# A nanobody against a DUF2442 domain

A cysteine closes the chain of our target, and it lies right in the site we are about to explore. The target is a DUF2442 domain-containing protein from Bacillota, possibly one domain of a longer chain, and the binder is a nanobody of 124 residues.

Here is the target: MTLFQKVNLIKQVKSVTPLDDYELLLEFNTGEKRIFDVKPLLDKPVFQPLRNKELFKKVHIVFDYTIAWNDDIDMCPDNLYLQSVPVNC

And here is the starting nanobody: QVQLVESGGGLVQTGDSLRLSCAASGRTISTRNMGWFRQAPGKERELVAAIRRSLDLTYYADFAKGRFTISRDNAKNMLYLRMSSLKPEDTAVYYCAAKGKGGGFFPNYPYDYWGQGTQVTVSS

This is the structural model for those sequences.
């Protein structure tokens, strides 16, 4: 396993909670909690179905490290971390 | 229409603690994403802390981490900023701010409503 592979595996999403306003509360394997804003993505064709809040709420962990809503809509784990903001509970 | 009024500022010494309060009209605190900002003379206004309208999820600027705490009391419709270990560089006018309806949590997005500010001065 290369150093790049080890670094990429460090930022694994271990839980996801859909919030109001198309935001997600993420918990990473490091224990860090962050908020990710899906709203800017809703203008992109692949993500437009998430405007249906019933589908948005079906977000779940896949592959033990990232999130998906269905077979067609998922996220890159690096984008989840880099484009989120840290929060305290 | 949202109205915000800050209080609790004053002259304190290095190392002191101070709690700022923000009184809000209507149900602003429980229904809107809120923040505290500050502006020192000759500097641009900067975020201090933000709190999400639901859950106790908070964000802090680097200079505030470990020293400042944002909190709210929904029953009193009040927002607070407790500041501890104050330094002269914390001298500024502190502003309470609220997002408009539908405004998201992210603190780099615009806040729509602002109080008039309360002065905090930290002497050596």
């Amino acid at each position: 396993m290369t150093l790049f592979q080890k670094v990429n595996l460090i930022k694994q999403v271990k839980s996801v909670t859909p919030l109001d306003d198309y935001e997600l509360l993420l918990e990473f394997n490091t224990g860090e909690k962050r908020i990710f804003d899906v709203k800017p993505l809703l203008d992109k064709p692949v993500f437009q179905p998430l405007r249906n809040k019933e589908l948005f709420k079906k977000v779940h962990i896949v592959f033990d490290y990232t999130i998906a809503w269905n077979d067609d809509i998922d996220m890159c784990p690096d984008n989840l971390y880099l484009q989120s903001v840290p929060v305290n509970c | 229409q949202v109205q915000l009024v800050e209080s609790g500022g004053g002259l304190v010494q290095t190392g002191d603690s101070l709690r700022l309060s923000c009184a809000a009209s209507g149900r602003t605190i429980s229904t809107r994403n809120m923040g505290w900002f500050r502006q020192a003379p000759g500097k641009e206004r900067e975020l201090v802390a933000a709190i999400r309208r639901s859950l106790d999820l908070t964000y802090y600027a680097d200079f505030a981490k470990g020293r400042f705490t944002i909190s709210r009391d929904n029953a009193k419709n009040m927002l607070y900023l407790r500041m501890s270990s104050l330094k002269p560089e914390d001298t500024a006018v502190y502003y309470c701010a609220a997002k408009g309806k539908g405004g998201g949590f992210f603190p780099n997005y615009p806040y729509d409503y602002w109080g008039q500010g309360t002065q905090v001065t930290v002497s050596s």

Numbering runs sequentially along each chain and follows no antibody scheme. Every structure and every effect on binding you will see comes from a computer model, with nothing measured.

The target offers acidic residues (D20, D21, E23, D37), hydrophobic ones (L19, L25, I35) and a tail running from V85 to C89. The nanobody meets them with CDR2, where we find positions 52 to 59, and CDR3, which includes 102 to 109. Each mutant is made from the best design so far, our working design, and compared with it.

## Where CDR2 and CDR3 meet the target

When G104→N is introduced, the predicted complex is weaker. The glycine only grazes target E23, and the asparagine adds mere brushes with D37 and K39. Meanwhile, binder R53 loses its salt bridge to target D21, and binder F105 leaves target V85. The added side chain may be unsettling its surroundings.

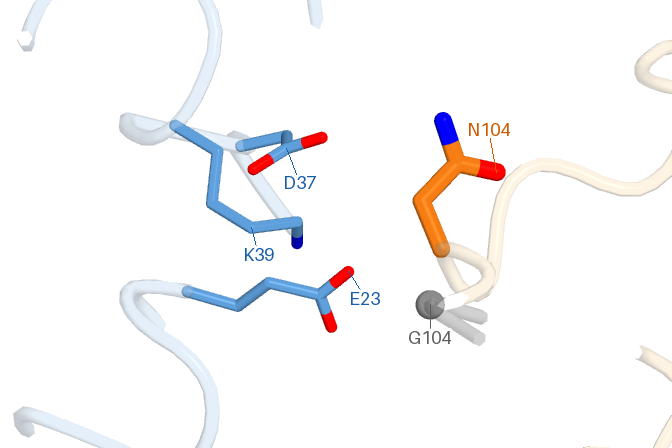
G104→N near target E23, D37 and K39, with the old side chain in gray, the new one in orange and target residues in blue. Dashes in these pictures mark polar contacts in a single prediction; a bond that most other predictions lack is treated as absent in the text.

Together, D56→A and F105→M make the nanobody bind far worse in the model. Binder D56 hardly meets the target's tail, whereas F105 rests on target I35, V85 and V87 and hydrogen-bonds to E23 through its backbone. Losing the ring could matter, but the mutant has no reliable placement, and we cannot separate the substitutions.

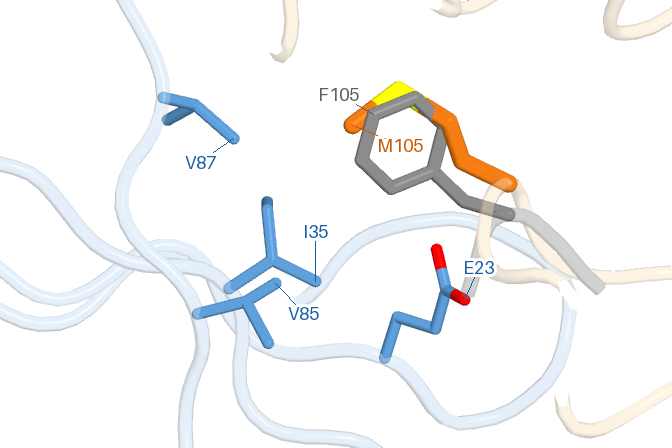
F105→M with target E23, I35, V85 and V87.

With L55→V and T58→S, the predicted interaction suffers badly, and the binding mode becomes uncertain. Binder L55 only skims target L19, and T58 pairs with target N88 backbone to backbone, which serine could also do. The contacts do not explain this one.

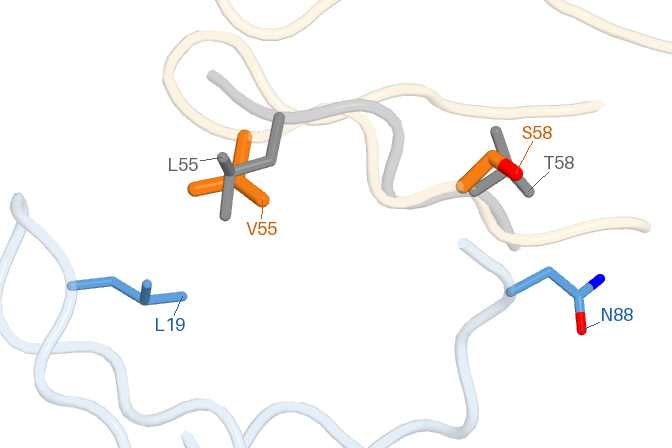
L55→V and T58→S with target L19 and N88.

Following R52→Y and F106→M, predicted affinity increases. The arginine formed salt bridges with target D20 and E23. The tyrosine gives those up, but lies against L19 and D20 and hydrogen-bonds to D20's side chain and backbone, suiting a spot that is part greasy, part polar. The flexible methionine keeps target I35, D37 and V85, leaves F36, and gains packing and a backbone hydrogen bond with E23.

Elsewhere, binder Y109 settles against target D37 and K39, while binder R53, L57 and Y59 let go of target D21, I35 and P86, respectively. We cannot divide the credit, and both substitutions enter the working design.

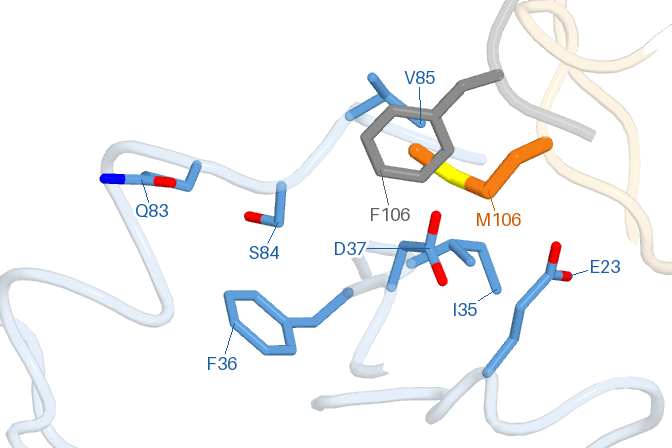
F106→M with target E23, I35, F36, D37 and V85.

## Around target I35, V85 and V87

When Y59→V, G102→R and F105→R are introduced, the modelled complex is far weaker and has no dependable geometry. Binder Y59 was covering target V85, F105 was covering I35 and V87, and G102 was just brushing D20 and D21. Shortening one hydrophobic side chain, charging another or crowding the glycine's place could each be responsible.

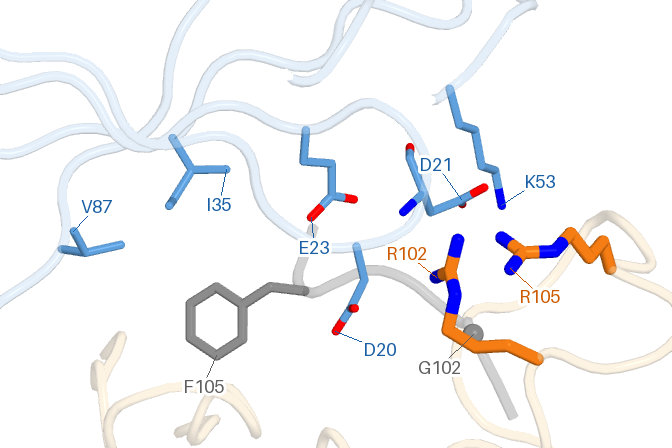
G102→R and F105→R overlaid on the working design's pose, with target D20, D21, E23, I35 and V87.

R32→H, Y59→M and F105→L together improve predicted binding. Position 32, in CDR1, has no lasting target contact before or after. Methionine 59 keeps target V85 and reaches V87. Leucine 105 gives up V87 but keeps I35 and the backbone hydrogen bond to E23, and binder M106 slips off target D37. Aliphatic side chains seem to serve this hydrophobic surface well, though no substitution is isolated. All three join the working design.

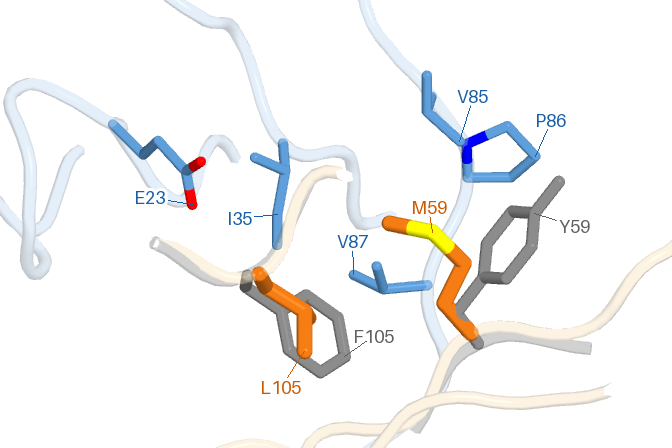
Y59→M and F105→L with target E23, I35, V85, P86 and V87.

## The acidic patch and its neighbors

With R53→N alone, the predicted interaction suffers severely, leaving no trustworthy complex. The arginine formed a salt bridge with target D20. Asparagine is shorter and neutral, so we can infer that a positive charge within reach of D20 matters.

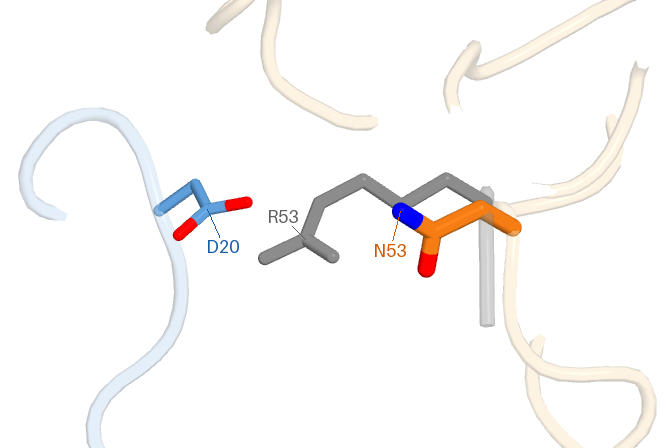
R53→N with target D20.

Following L105→R, computed affinity drops steeply, and the model cannot settle the nanobody in place. You might expect arginine to suit the nearby acids. But the leucine meets target E23 through its backbone, while its side chain lies on I35, probably a poor home for a charge.

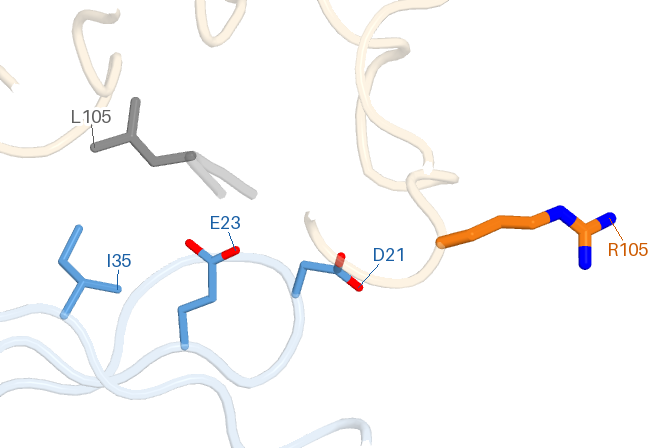
L105→R overlaid on the working design's pose, with target D21, E23 and I35.

When N33→K and L57→I are introduced, the predicted complex is much weaker and its arrangement unclear. Binder N33, in CDR1, only grazes target D20, while L57 sits against target L25 and V87. Either a long, charged lysine or a differently branched side chain might fit poorly, and this mutant cannot tell us which.

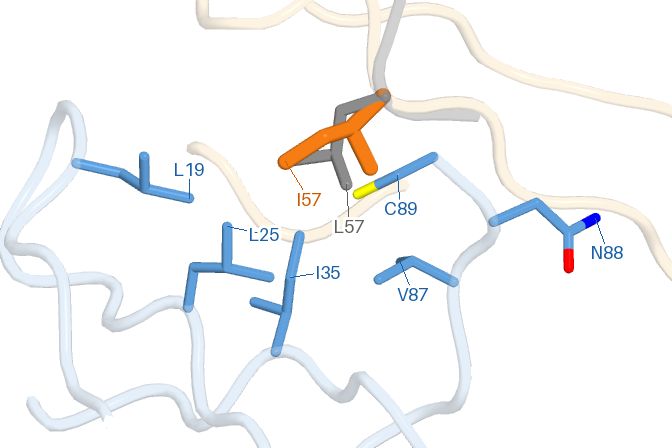
L57→I overlaid on the working design's pose, with target L19, L25, I35, V87 and C89.

Y52→D with D56→E makes the nanobody bind far worse in the model, with no convincing placement. Position 56 keeps its charge and had little contact to lose. Position 52 trades a ring resting on target L19 and D20 for a negative charge beside D20, so repulsion and lost packing are the likelier causes.

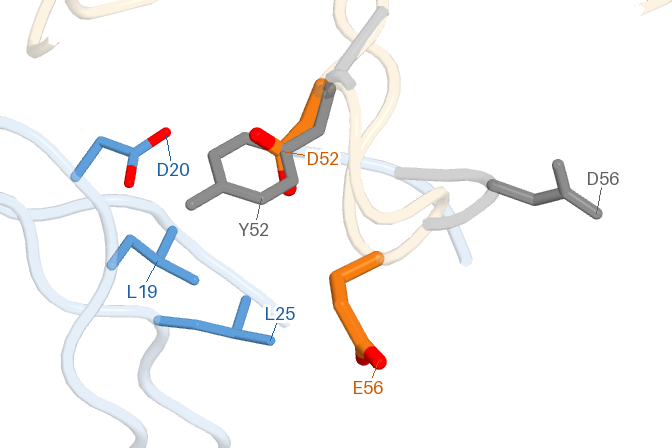
Y52→D and D56→E overlaid on the working design's pose, with target L19, D20 and L25.

With Y109→G, the predicted interaction suffers heavily, and the binding mode is no longer defined. The tyrosine hydrogen-bonds to target D37 and leans on D37 and K39. Glycine supplies neither the hydroxyl nor the surface, and may also loosen CDR3.

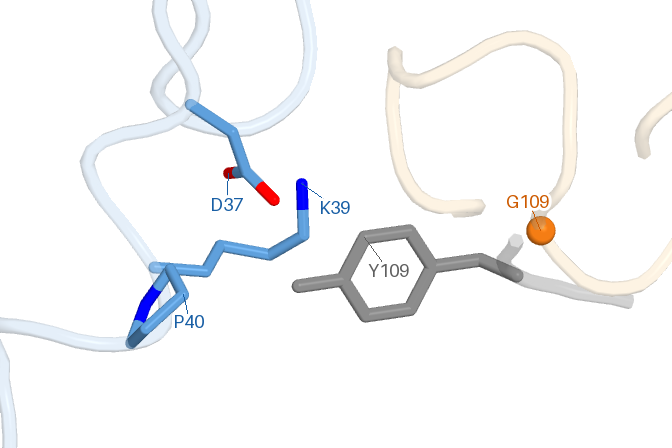
Y109→G overlaid on the working design's pose, with target D37, K39 and P40.

Following N33→E, R53→H and G104→H, predicted affinity falls sharply, and no reliable complex emerges. Binder N33 and G104 had only glancing contact with the target's acids. Now there is a negative charge near target D20, a mostly neutral histidine replacing its salt-bridge partner, and a ring replacing glycine. Any of these could hurt.

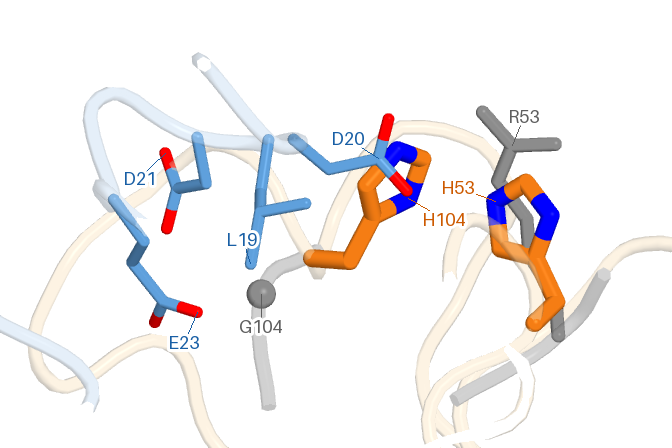
R53→H and G104→H overlaid on the working design's pose, with target L19, D20, D21 and E23.

When N33→A and Y52→R are introduced, the modelled complex is far weaker and cannot be placed with confidence. The tyrosine's contacts with target L19 and D20 are at stake, yet arginine engaged both in the starting design. Perhaps it fits the altered interface less well, or binder N33 matters more than its faint contact with D20 suggests.

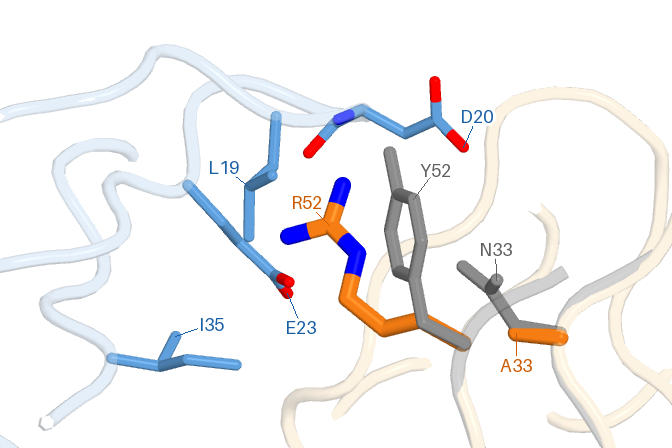
N33→A and Y52→R overlaid on the working design's pose, with target L19, D20, E23 and I35.

Y109→I makes the nanobody bind worse in the prediction. Isoleucine still rests on target K39 but loses both the packing and the hydrogen bond with D37. Binder N33 gains a hydrogen bond to target D20, and binder M59 leaves target V85. The loss is milder than with glycine, suggesting that bulk helps and tyrosine's polar tip or ring adds more.

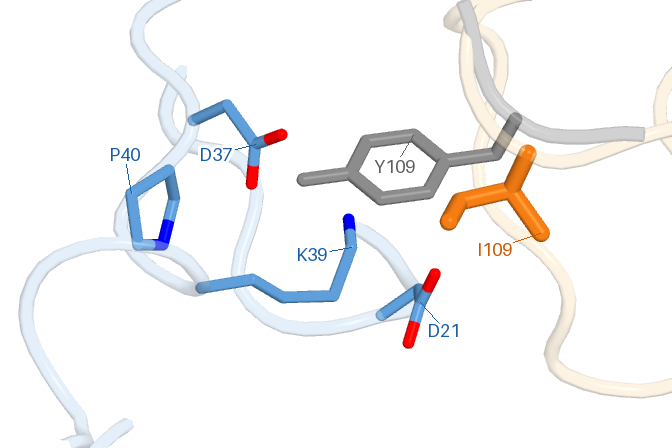
Y109→I with target D21, D37, K39 and P40.

With R53→M and L105→F, the predicted interaction suffers greatly, and the nanobody's position is uncertain. Phenylalanine already lay against target I35 in earlier designs. Suspicion therefore falls on the methionine, which has length but no charge for target D20, although the substitutions are not separated.

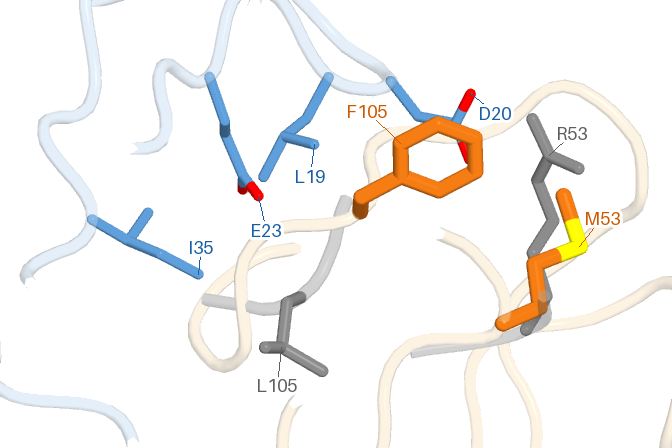
R53→M and L105→F overlaid on the working design's pose, with target L19, D20, E23 and I35.

## CDR2 along the target's tail

Following N33→S and L57→A, predicted affinity is about maintained. Serine has no steady target contact, and alanine leaves target L25 and V87, merely brushing N88 and C89. CDR3 rearranges, perhaps in compensation. Binder L105 reaches target V87, binder Y109 moves from target D37 and K39 to D21, and binder N108 takes over hydrogen bonding to D37. We keep the working design.

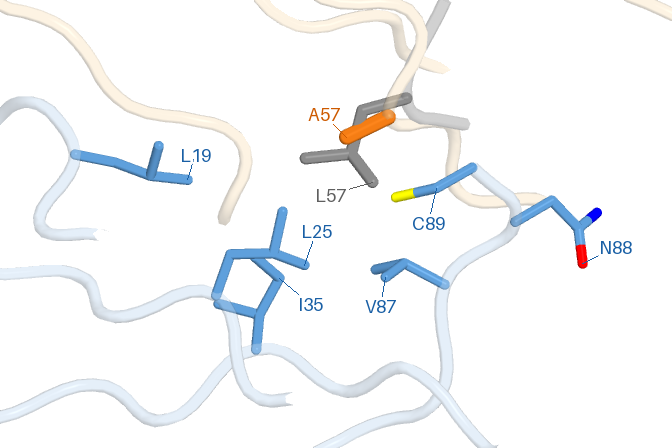
L57→A with target L19, L25, I35, V87, N88 and C89.

When L57→Y, G102→A and Y109→R are introduced, the predicted complex is far weaker, without a credible arrangement. A large ring replaces the leucine against target L25 and V87, and a methyl group appears near target D20 and D21. Arginine could pair with target D37, but it also brings positive charge toward K39. Removing tyrosine 109 has hurt before, though any of the three may contribute.

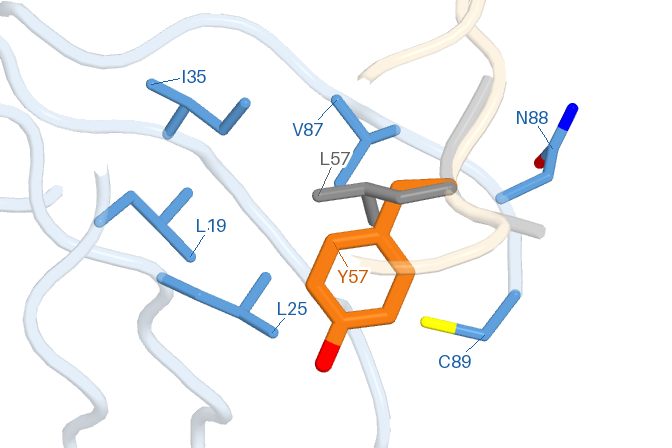
L57→Y overlaid on the working design's pose, with target L19, L25, I35, V87 and C89.

R53→K, D56→L and T58→Y together leave modelled binding about the same. Lysine preserves the salt bridge to target D20, supporting the idea that charge matters there. Leucine 56 gains a backbone hydrogen bond to target N88, while tyrosine 58 keeps its backbone pairing and adds hydrogen bonding and packing with N88. However, binder Y52 loses its packing and hydrogen bond with D20's side chain, and L105 leaves target I35. Gains and losses may cancel, and the working design stays.

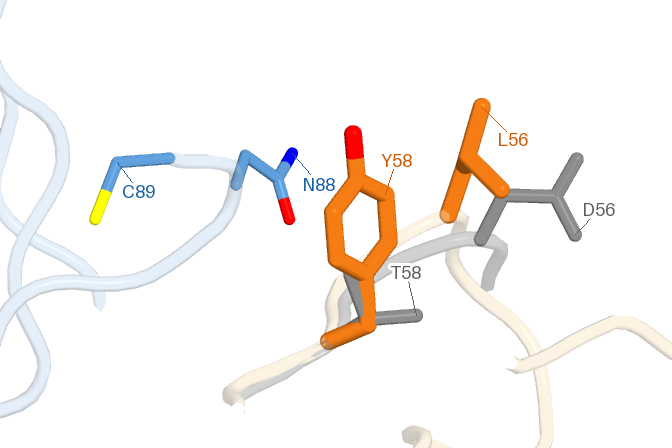
D56→L and T58→Y with target N88 and C89.

With L57→I alone, the predicted interaction benefits. Leucine touched target L25 and V87, whereas isoleucine keeps V87 and trades L25 for L19 and C89. Branching nearer the backbone seems to suit this hydrophobic corner. It also suggests that N33→K, alone or in combination, caused the earlier loss. The isoleucine joins the working design.

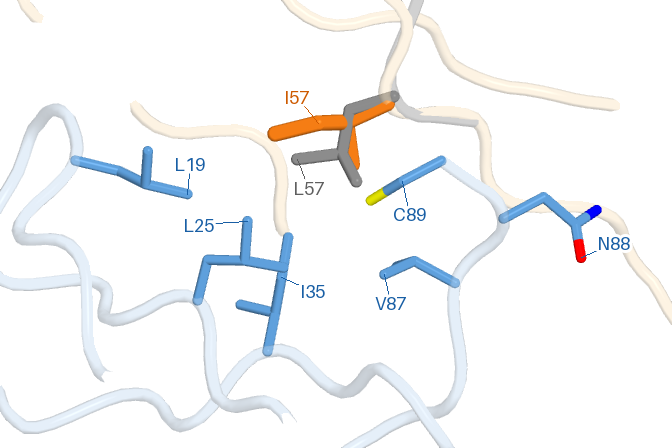
L57→I with target L19, L25, I35, V87, N88 and C89.

## The whole interface

That gives us the best design overall, carrying R32→H, R52→Y, L57→I, Y59→M, F105→L and F106→M. It is predicted to bind far better than the starting nanobody, and the model is confident in its interface.

Here is its sequence: QVQLVESGGGLVQTGDSLRLSCAASGRTISTHNMGWFRQAPGKERELVAAIYRSLDITMYADFAKGRFTISRDNAKNMLYLRMSSLKPEDTAVYYCAAKGKGGGLMPNYPYDYWGQGTQVTVSS

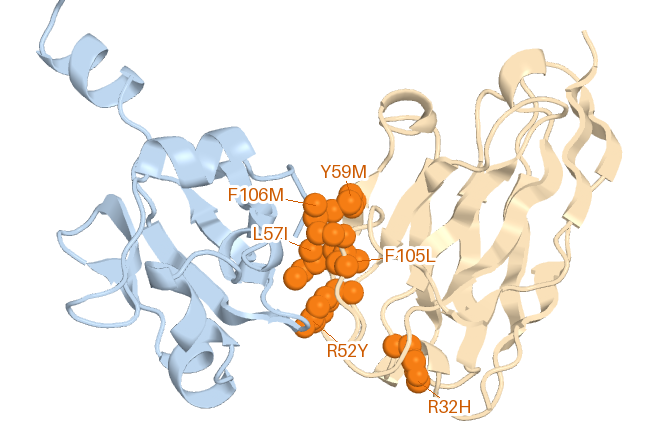
The final complex, with the target in pale blue, the binder in pale orange and side chains that differ from the start as orange spheres.

So what does this target want? At its D20, the predictions favor a positive partner at binder position 53, arginine or apparently lysine, alongside a tyrosine at 52 that can both pack and hydrogen-bond. At its D37 and K39, they favor tyrosine at binder position 109.

Across target L19, I35, V85, V87 and C89, they favor medium-sized hydrophobic side chains: isoleucine at binder position 57, methionine at 59 and 106, and leucine at 105. Of those, only the isoleucine shows its benefit alone. The binder's backbone contributes too, from 58 to target N88 and from 105 and 106 to target E23.

The predictions argue against removing the binder's charge at 53, putting arginine at 105, or replacing tyrosine 109 or glycine 104. Less certainly, they disfavor an acid at 52 and a charge at 33. Acidic as this site is, a positive residue seems to need an acid its side chain can actually reach, and the hydrophobic surface in between is best met in kind.